Scientist: The target is the ATP-binding protein of a Helicobacter ABC transporter, or possibly one domain of it.

Its sequence is: MGIVSNLFNYPPGLSANDLLKFYQFFYKNCTLDLFEKNLLNKTYEHLSDGQKQHLKIDLALSHHPQLIIMDEPETSLDQNALIRLSNLISLRNTQQLTSIIATQI

The starting design, an 84-residue minibinder, is: GPTIREKLESVIREAEALDPRLARRLDRLLAAGREEEGDDVLTDIIMRAFLRSESIRDQVRDLAENDGMSEEEILSSAAAVRRS

Folding the sequences together gives this model.
Amino acid sequence: MGIVSNLFNYPPGLSANDLLKFYQFFYKNCTLDLFEKNLLNKTYEHLSDGQKQHLKIDLALSHHPQLIIMDEPETSLDQNALIRLSNLISLRNTQQLTSIIATQI
Amino acid sequence: GPTIREKLESVIREAEALDPRLARRLDRLLAAGREEEGDDVLTDIIMRAFLRSESIRDQVRDLAENDGMSEEEILSSAAAVRRS
Repeated sequence: MGIVSNLFNYPPGLSANDLLKFYQFFYKNCTLDLFEKNLLNKTYEHLSDGQKQHLKIDLALSHHPQLIIMDEPETSLDQNALIRLSNLISLRNTQQLTSIIATQI
Repeated sequence: GPTIREKLESVIREAEALDPRLARRLDRLLAAGREEEGDDVLTDIIMRAFLRSESIRDQVRDLAENDGMSEEEILSSAAAVRRS
């Protein structure tokens, strides 16, 4: 199961790459779609709110979970990121994966 | 063999030993009743220990493979064990 919440934050001193390696230990096919790979060496605390949201979404989706739950994931996303998120959710739907998203949009 | 609780206690103990400053911060937060902040600090401690220690990785692998725990279950269960 993958969960995205505005109330959750990763450890501030770990880099995005550290977090990816942690998930790669549990899951074999972890990929990043939204998060910019040139930011992998930045620590979580130095990411912008939008960059944090990109990383949270990517890590939640990285292992292709049967179910995801996202609470207002559009917070801190610009228009291009919203389109890419919509495409990711649509792809999950074509793969018969379940996505529960609470949103005002 | 050891219970899931005993395995989690071992992970917590070894992880805290690797970062005494964060462990002291965790103690202060829990003593002050700031449980959500404490859970976040414990997660930081465990993730850092995981990256630094083959022993922690082996213990986490055992929980994942032999006890069927996800990363989310391991972290949330460790937080509950630490608070109790």

What site does the binder cover?

Colleague: It covers a target loop running from Asn9 to Leu14 and the adjoining helix, which carries Asp18, Lys21 and the aromatic Phe22, Tyr23, Phe25 and Phe26, with Tyr27 just beyond. The binder faces these with its helices 3, 4 and 5. All structures and binding changes here are computed predictions, not measurements.

Scientist: The first trial is Asp44Glu/Glu71Pro. Binder Asp44, in helix 3, rests on target Pro11. Binder Glu71, in helix 5, touches target Phe22, Tyr23, Phe26 and Tyr27, hydrogen bonding to the last. Is this variant worth synthesizing for tighter binding?

Colleague: Likely yes. It is predicted to bind better and becomes the best design so far. Both positions keep their packing partners, and although Pro71 gives up the hydrogen bond, binder Glu72 gains one to target Tyr23. Proline's nonpolar ring may suit the aromatic patch, but neither edit can be credited alone.

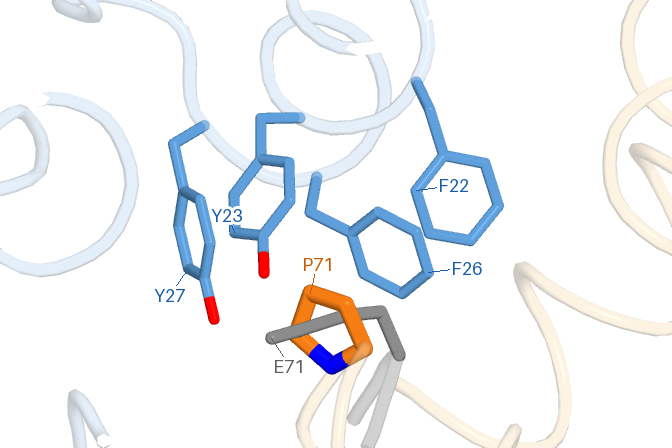
Glu71Pro, with the old side chain gray, the new one orange, and target Phe22, Tyr23, Phe26 and Tyr27 blue. Here and below, any dashes link polar atoms that lie close in one sampled model; the text counts only contacts that most of the models share.

Scientist: Glu72, in helix 5, now both packs against and bonds to target Tyr23. Could Glu72Leu cost the binder some grip?

Colleague: No, the predicted grip stays about the same, so Glu72 remains. Leucine only grazes target Ile3, and binder Pro71 also loses Tyr23, suggesting that this tyrosine contributes little.

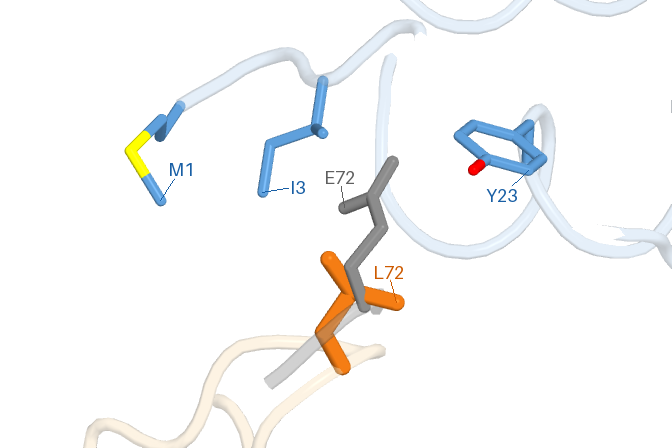
Glu72Leu beside target Met1, Ile3 and Tyr23.

Scientist: Met47, in helix 3, sits among target Pro11, Leu14, Leu19 and Phe22. Does Met47Glu hold the target more firmly than the best design so far?

Colleague: No, far less firmly in the prediction, and it is dropped. No reliable bound arrangement emerges, probably because burying a charge among these nonpolar side chains is costly.

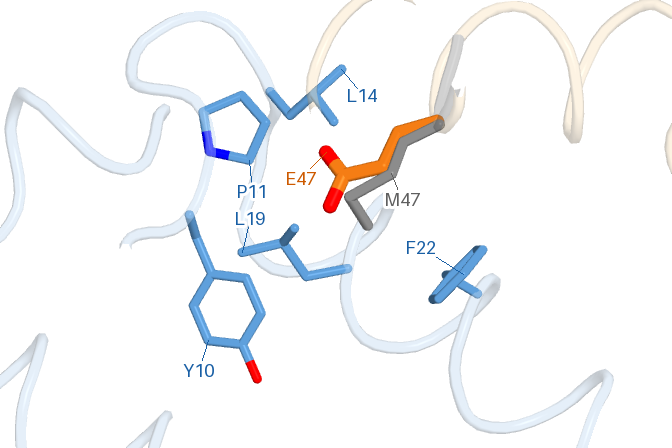
Met47Glu laid onto the earlier design's pose, with target Tyr10, Pro11, Leu14, Leu19 and Phe22.

Scientist: Asp40, also in helix 3, just brushes target Asn9. Is Asp40Ala worth making?

Colleague: Probably not; predicted binding looks unchanged, and the edit is set aside. Alanine makes no lasting contact, so the aspartate was apparently adding little.

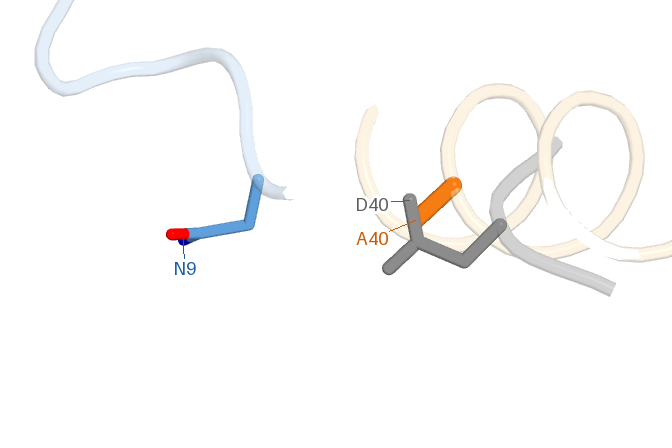
Asp40Ala near target Asn9.

Scientist: Leu51, in helix 3, leans on target Asp18. Could Leu51Pro loosen the grip?

Colleague: No, the modelled grip is much as before, and Leu51 stays. Proline has no stable contact, while binder Glu73 picks up target Met1. Proline usually disrupts helices, and the contacts don't explain why it is tolerated here.

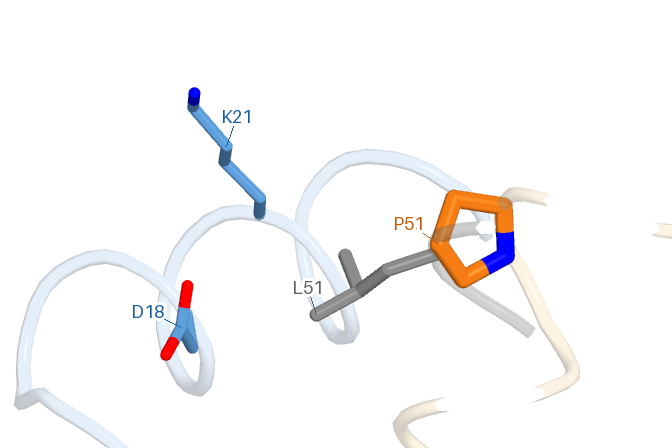
Leu51Pro with target Asp18 and Lys21.

Scientist: Gly1Ser/Leu51Lys replaces that same leucine on target Asp18, plus a binder loop glycine with no regular target contact. Is the target bound more firmly?

Colleague: No, about as firmly by prediction, so neither edit is kept. Ser1 stays free of the target, while Lys51 touches Asp18 and forms a salt bridge with it. The attraction may only repay the cost of taking water from the two charges.

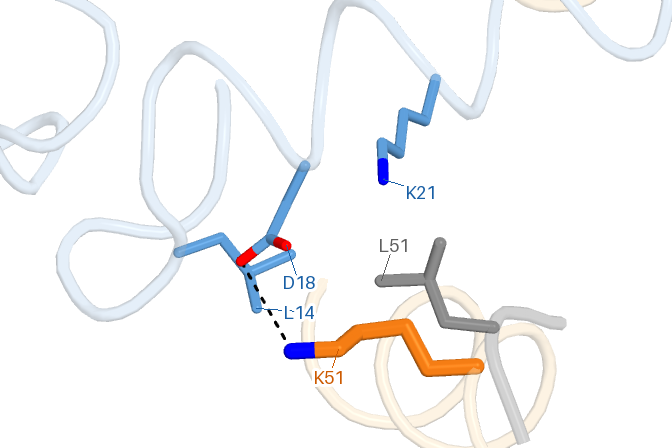
Leu51Lys with target Leu14, Asp18 and Lys21.

Scientist: Binder Glu44 lies against target Pro11. If I want tighter binding, should I synthesize Glu44Val?

Colleague: No, it is expected to bind far worse, so Glu44 stays. The variant can't be placed on the target with confidence. Glutamate's charge may matter, and valine, branched close to the backbone, is also less suited to a helix.

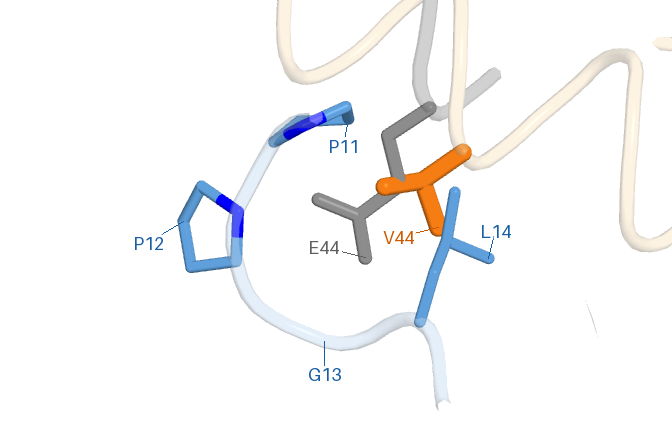
Glu44Val beside target Pro11, Pro12, Gly13 and Leu14.

Scientist: Phe50, in helix 3, meets target Phe22 and Phe25. Could Phe50Trp weaken the hold?

Colleague: No, the computed hold is about the same, and Phe50 is retained. Tryptophan keeps both partners and adds target Lys21, but binder Leu75 loses target Phe22. The gain and loss may cancel.

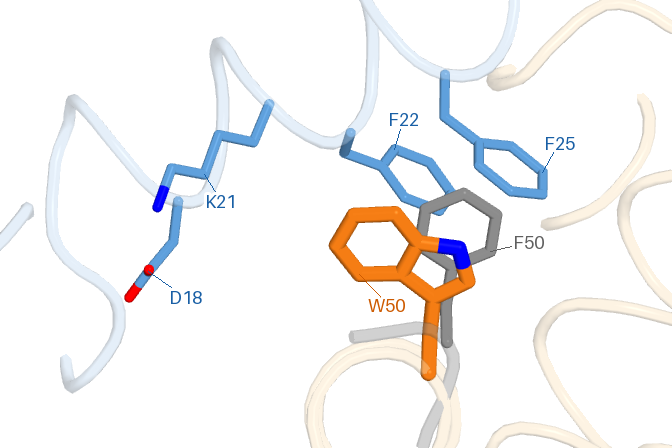
Phe50Trp with target Asp18, Lys21, Phe22 and Phe25.

Scientist: Back to binder Asp40 and its faint contact with target Asn9. I'm curious whether Asp40Leu leaves the target more firmly bound.

Colleague: Yes, more firmly in the prediction, making this the best design so far. Leu40 settles against target Tyr10, Pro11 and Pro12, though binder Pro71 and Glu72 stop packing against target Tyr23. Since alanine made no difference, the benefit likely comes from a nonpolar side chain long enough to reach the loop, more than from removing the charge.

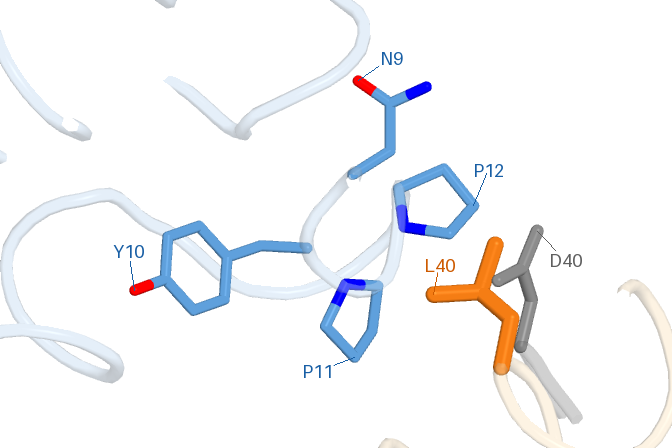
Asp40Leu with target Asn9, Tyr10, Pro11 and Pro12.

Scientist: Arg57, in helix 4, hardly reaches target Phe25. Is Arg57Val worth synthesizing?

Colleague: Probably not; modelled binding is essentially unchanged, so Arg57 stays. Valine rests on Phe25 and binder Pro71 regains target Tyr23, but binder Glu72 loses its hydrogen bond. These look like minor exchanges with no net benefit.

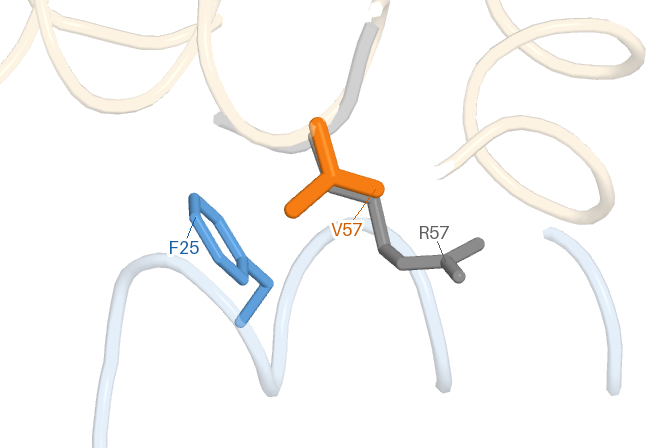
Arg57Val next to target Phe25.

Scientist: Binder Glu72 still has that hydrogen bond to target Tyr23 in the best design so far. Could Glu72Ser cost some grip?

Colleague: No, the predicted grip holds level, and the edit isn't carried forward. Serine has no persistent contact, while binder Glu44 gains target Gly13. As with leucine here, the hydrogen bond seems dispensable.

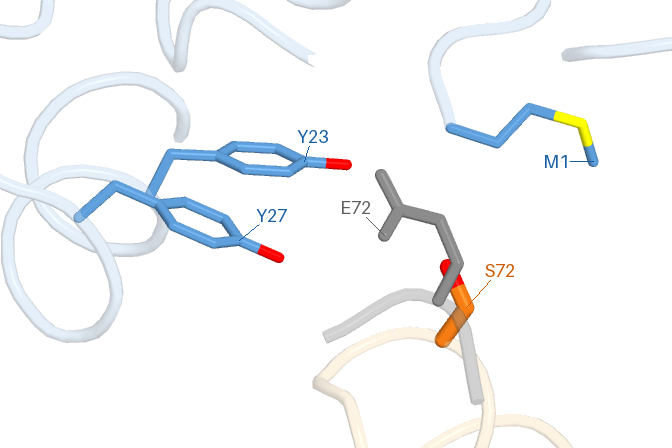
Glu72Ser with target Met1, Tyr23 and Tyr27.

Scientist: Val60, in helix 4, presses against target Phe26. Does Val60Asn bind the target more firmly?

Colleague: No, it is predicted to bind far less firmly and is discarded. There is no dependable picture of the complex. A polar amide beside that aromatic ring would probably shed water without finding hydrogen-bond partners.

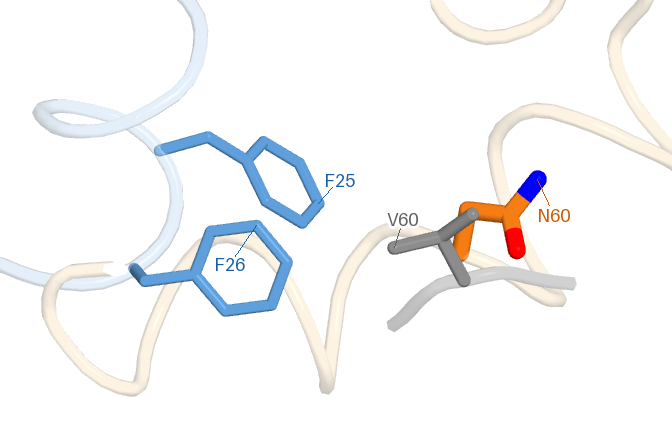
Val60Asn laid onto the earlier design's pose, with target Phe25 and Phe26.

Scientist: Val60Leu replaces the same valine on target Phe26. Is it worth making?

Colleague: Yes, likely so. Predicted binding improves, and it becomes the best design so far. Leu60 only skims target Phe22, Phe25 and Phe26, but binder Met47, Phe50 and Pro71 gain target Tyr10, Lys21 and Tyr23, respectively. Binder Arg48 loses a hydrogen bond to the backbone of target Gly13. Leucine's own contacts don't explain the gain; it may help by adjusting how the helices sit.

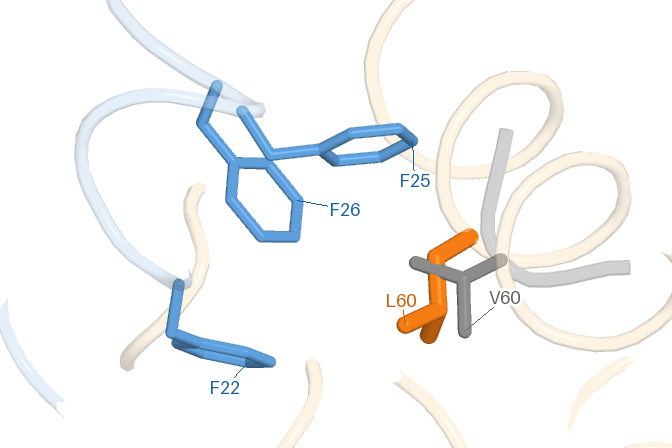
Val60Leu with target Phe22, Phe25 and Phe26.

Scientist: Binder Phe50 now touches target Lys21, Phe22 and Phe25. Could Phe50Met loosen the grip?

Colleague: No, the computed grip stays much as before, and Phe50 remains. Methionine keeps both phenylalanines, while binder Leu51 takes over Lys21. Given the tryptophan result too, nonpolar bulk seems sufficient here.

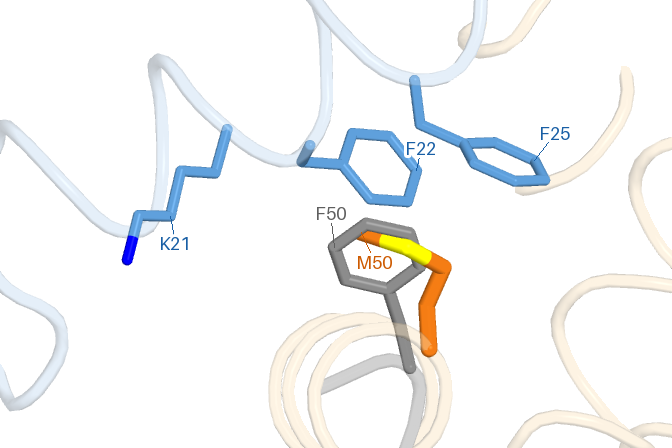
Phe50Met with target Lys21, Phe22 and Phe25.

Scientist: Ala64, in helix 4, contacts target Phe26. Does Ala64Glu leave the target more firmly held?

Colleague: No, about as firmly in the prediction, so Ala64 stays. Glutamate still touches Phe26, perhaps using its carbon chain while its charge stays in water.

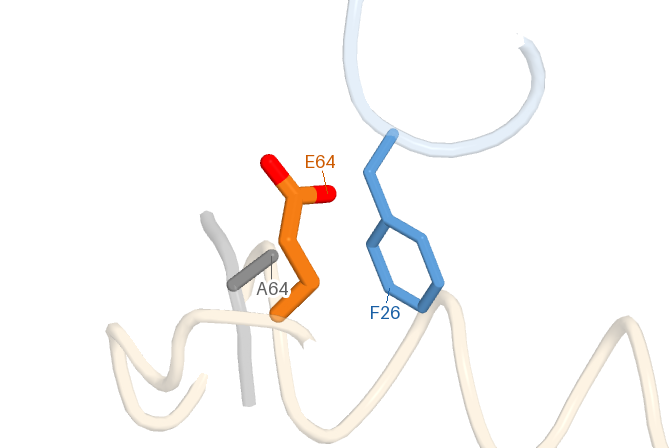
Ala64Glu beside target Phe26.

Scientist: Binder Met47 currently touches target Tyr10, Pro11, Leu14, Leu19 and Phe22. Is Met47Ile worth synthesizing for tighter binding?

Colleague: Likely yes. It is predicted to bind better and is now the best design so far. Ile47 touches only Leu14 and Phe22, but binder Arg48 recovers its hydrogen bond to target Gly13, and binder Glu44 and Leu51 gain target Leu14 and Lys21, respectively. A shorter, less flexible nonpolar side chain may let helix 3 seat more snugly.

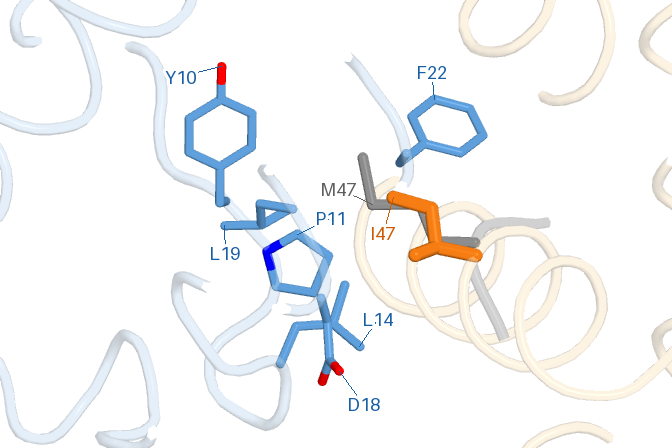
Met47Ile among target Tyr10, Pro11, Leu14, Asp18, Leu19 and Phe22.

Scientist: Ala32, in binder helix 2, has no consistent target contact, while binder Glu44 lies on target Pro11 and Leu14. Could Ala32Ser/Glu44Ala cost some grip?

Colleague: Yes, the modelled grip loosens greatly, and both edits are dropped. Ser32 remains off the interface, and Ala44 keeps only Pro11. The valine result points toward losing Glu44 as the cause, but this pair can't exclude an effect of Ser32 on the fold.

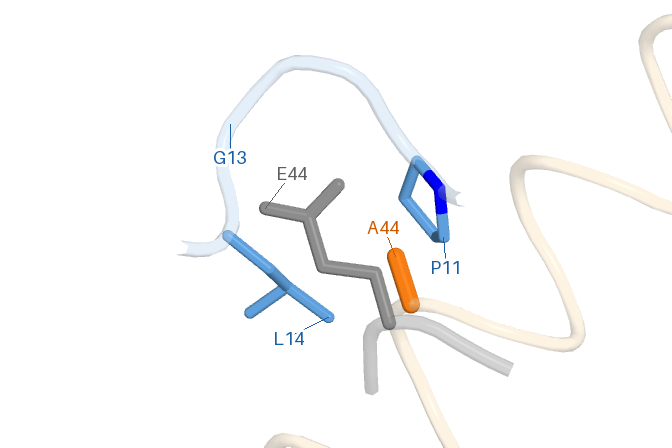
Glu44Ala with target Pro11, Gly13 and Leu14.

Scientist: Leu75, in helix 5, sits against target Phe22. Does Leu75Met bind more firmly?

Colleague: No, about as firmly by prediction, and Leu75 is kept. Methionine only brushes Phe22, which suggests that close packing here isn't critical.

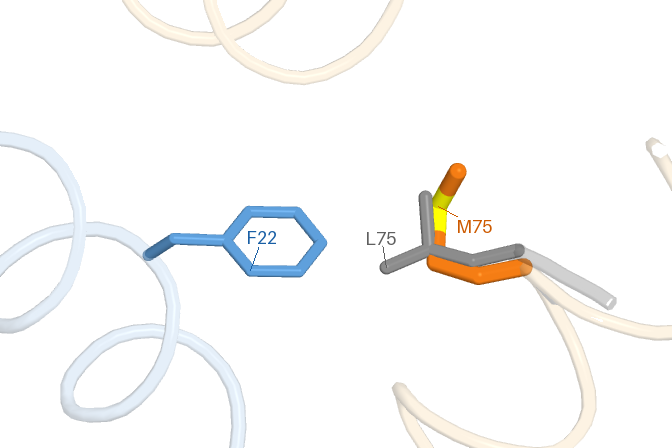
Leu75Met near target Phe22.

Scientist: Glu44Phe replaces the binder glutamate that rests on target Pro11 and Leu14. Is that one worth making?

Colleague: No, it is expected to bind far worse, so Glu44 stays. Phenylalanine touches target Pro11, Gly13 and Leu14, and binder Leu40 gains target Asn9. However, binder Arg48 loses its bond to Gly13, and binder Leu51 loses target Lys21. Since small, branched and bulky nonpolar replacements all accompany large losses, glutamate's charge or flexibility may be what counts, though no salt bridge appears.

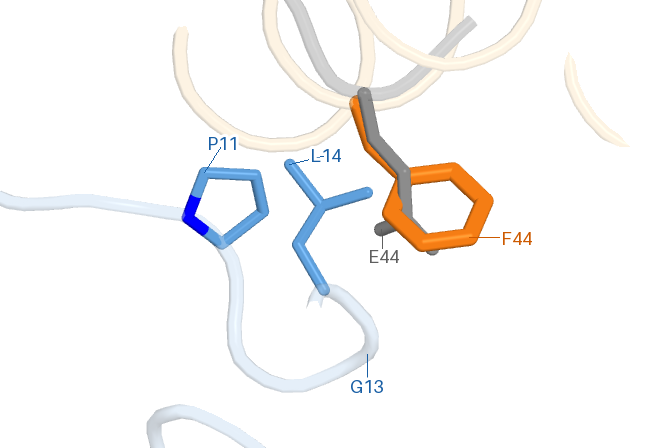
Glu44Phe with target Pro11, Gly13 and Leu14.

Scientist: Which design is best overall?

Colleague: The one carrying Asp40Leu/Asp44Glu/Met47Ile/Val60Leu/Glu71Pro. It is predicted to bind far better than the start, with a confidently modelled interface.

Its sequence is: GPTIREKLESVIREAEALDPRLARRLDRLLAAGREEEGDLVLTEIIIRAFLRSESIRDQLRDLAENDGMSPEEILSSAAAVRRS

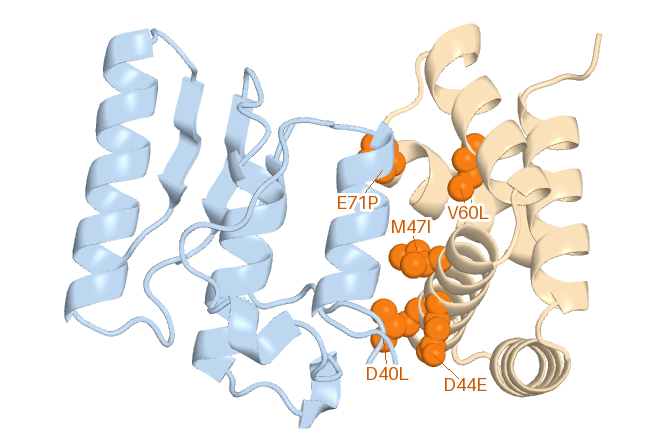
The whole final complex, with the target pale blue, the binder pale orange, and side chains that differ from the start as orange spheres.

Scientist: So what does this target want from a binder?

Colleague: The predictions favor well-fitted nonpolar side chains on both parts of the site. Toward the target's loop, they favor binder Leu40 against Tyr10, Pro11 and Pro12, and binder Ile47 bridging Leu14 and the helix's Phe22. Binder position 44 does best with glutamate, and binder Arg48 hydrogen bonds to the loop's backbone, though that arginine is never varied.

Over the target's aromatic patch, they favor leucine at binder position 60 and accept phenylalanine, tryptophan or methionine at 50. Binder Arg57, Arg61, Ala64, Pro71, Ile74 and Leu75 complete the cover, with Pro71 supported only jointly with Glu44. The substitutions tried at 51, 57, 64, 72 and 75 leave predicted binding about level, even when they add a salt bridge or remove a hydrogen bond.

The predictions argue against a charge at 47, a polar side chain at 60, and a nonpolar replacement for Glu44. They also caution against judging a side chain by how much it touches, because its effect on its neighbors' fit may matter just as much.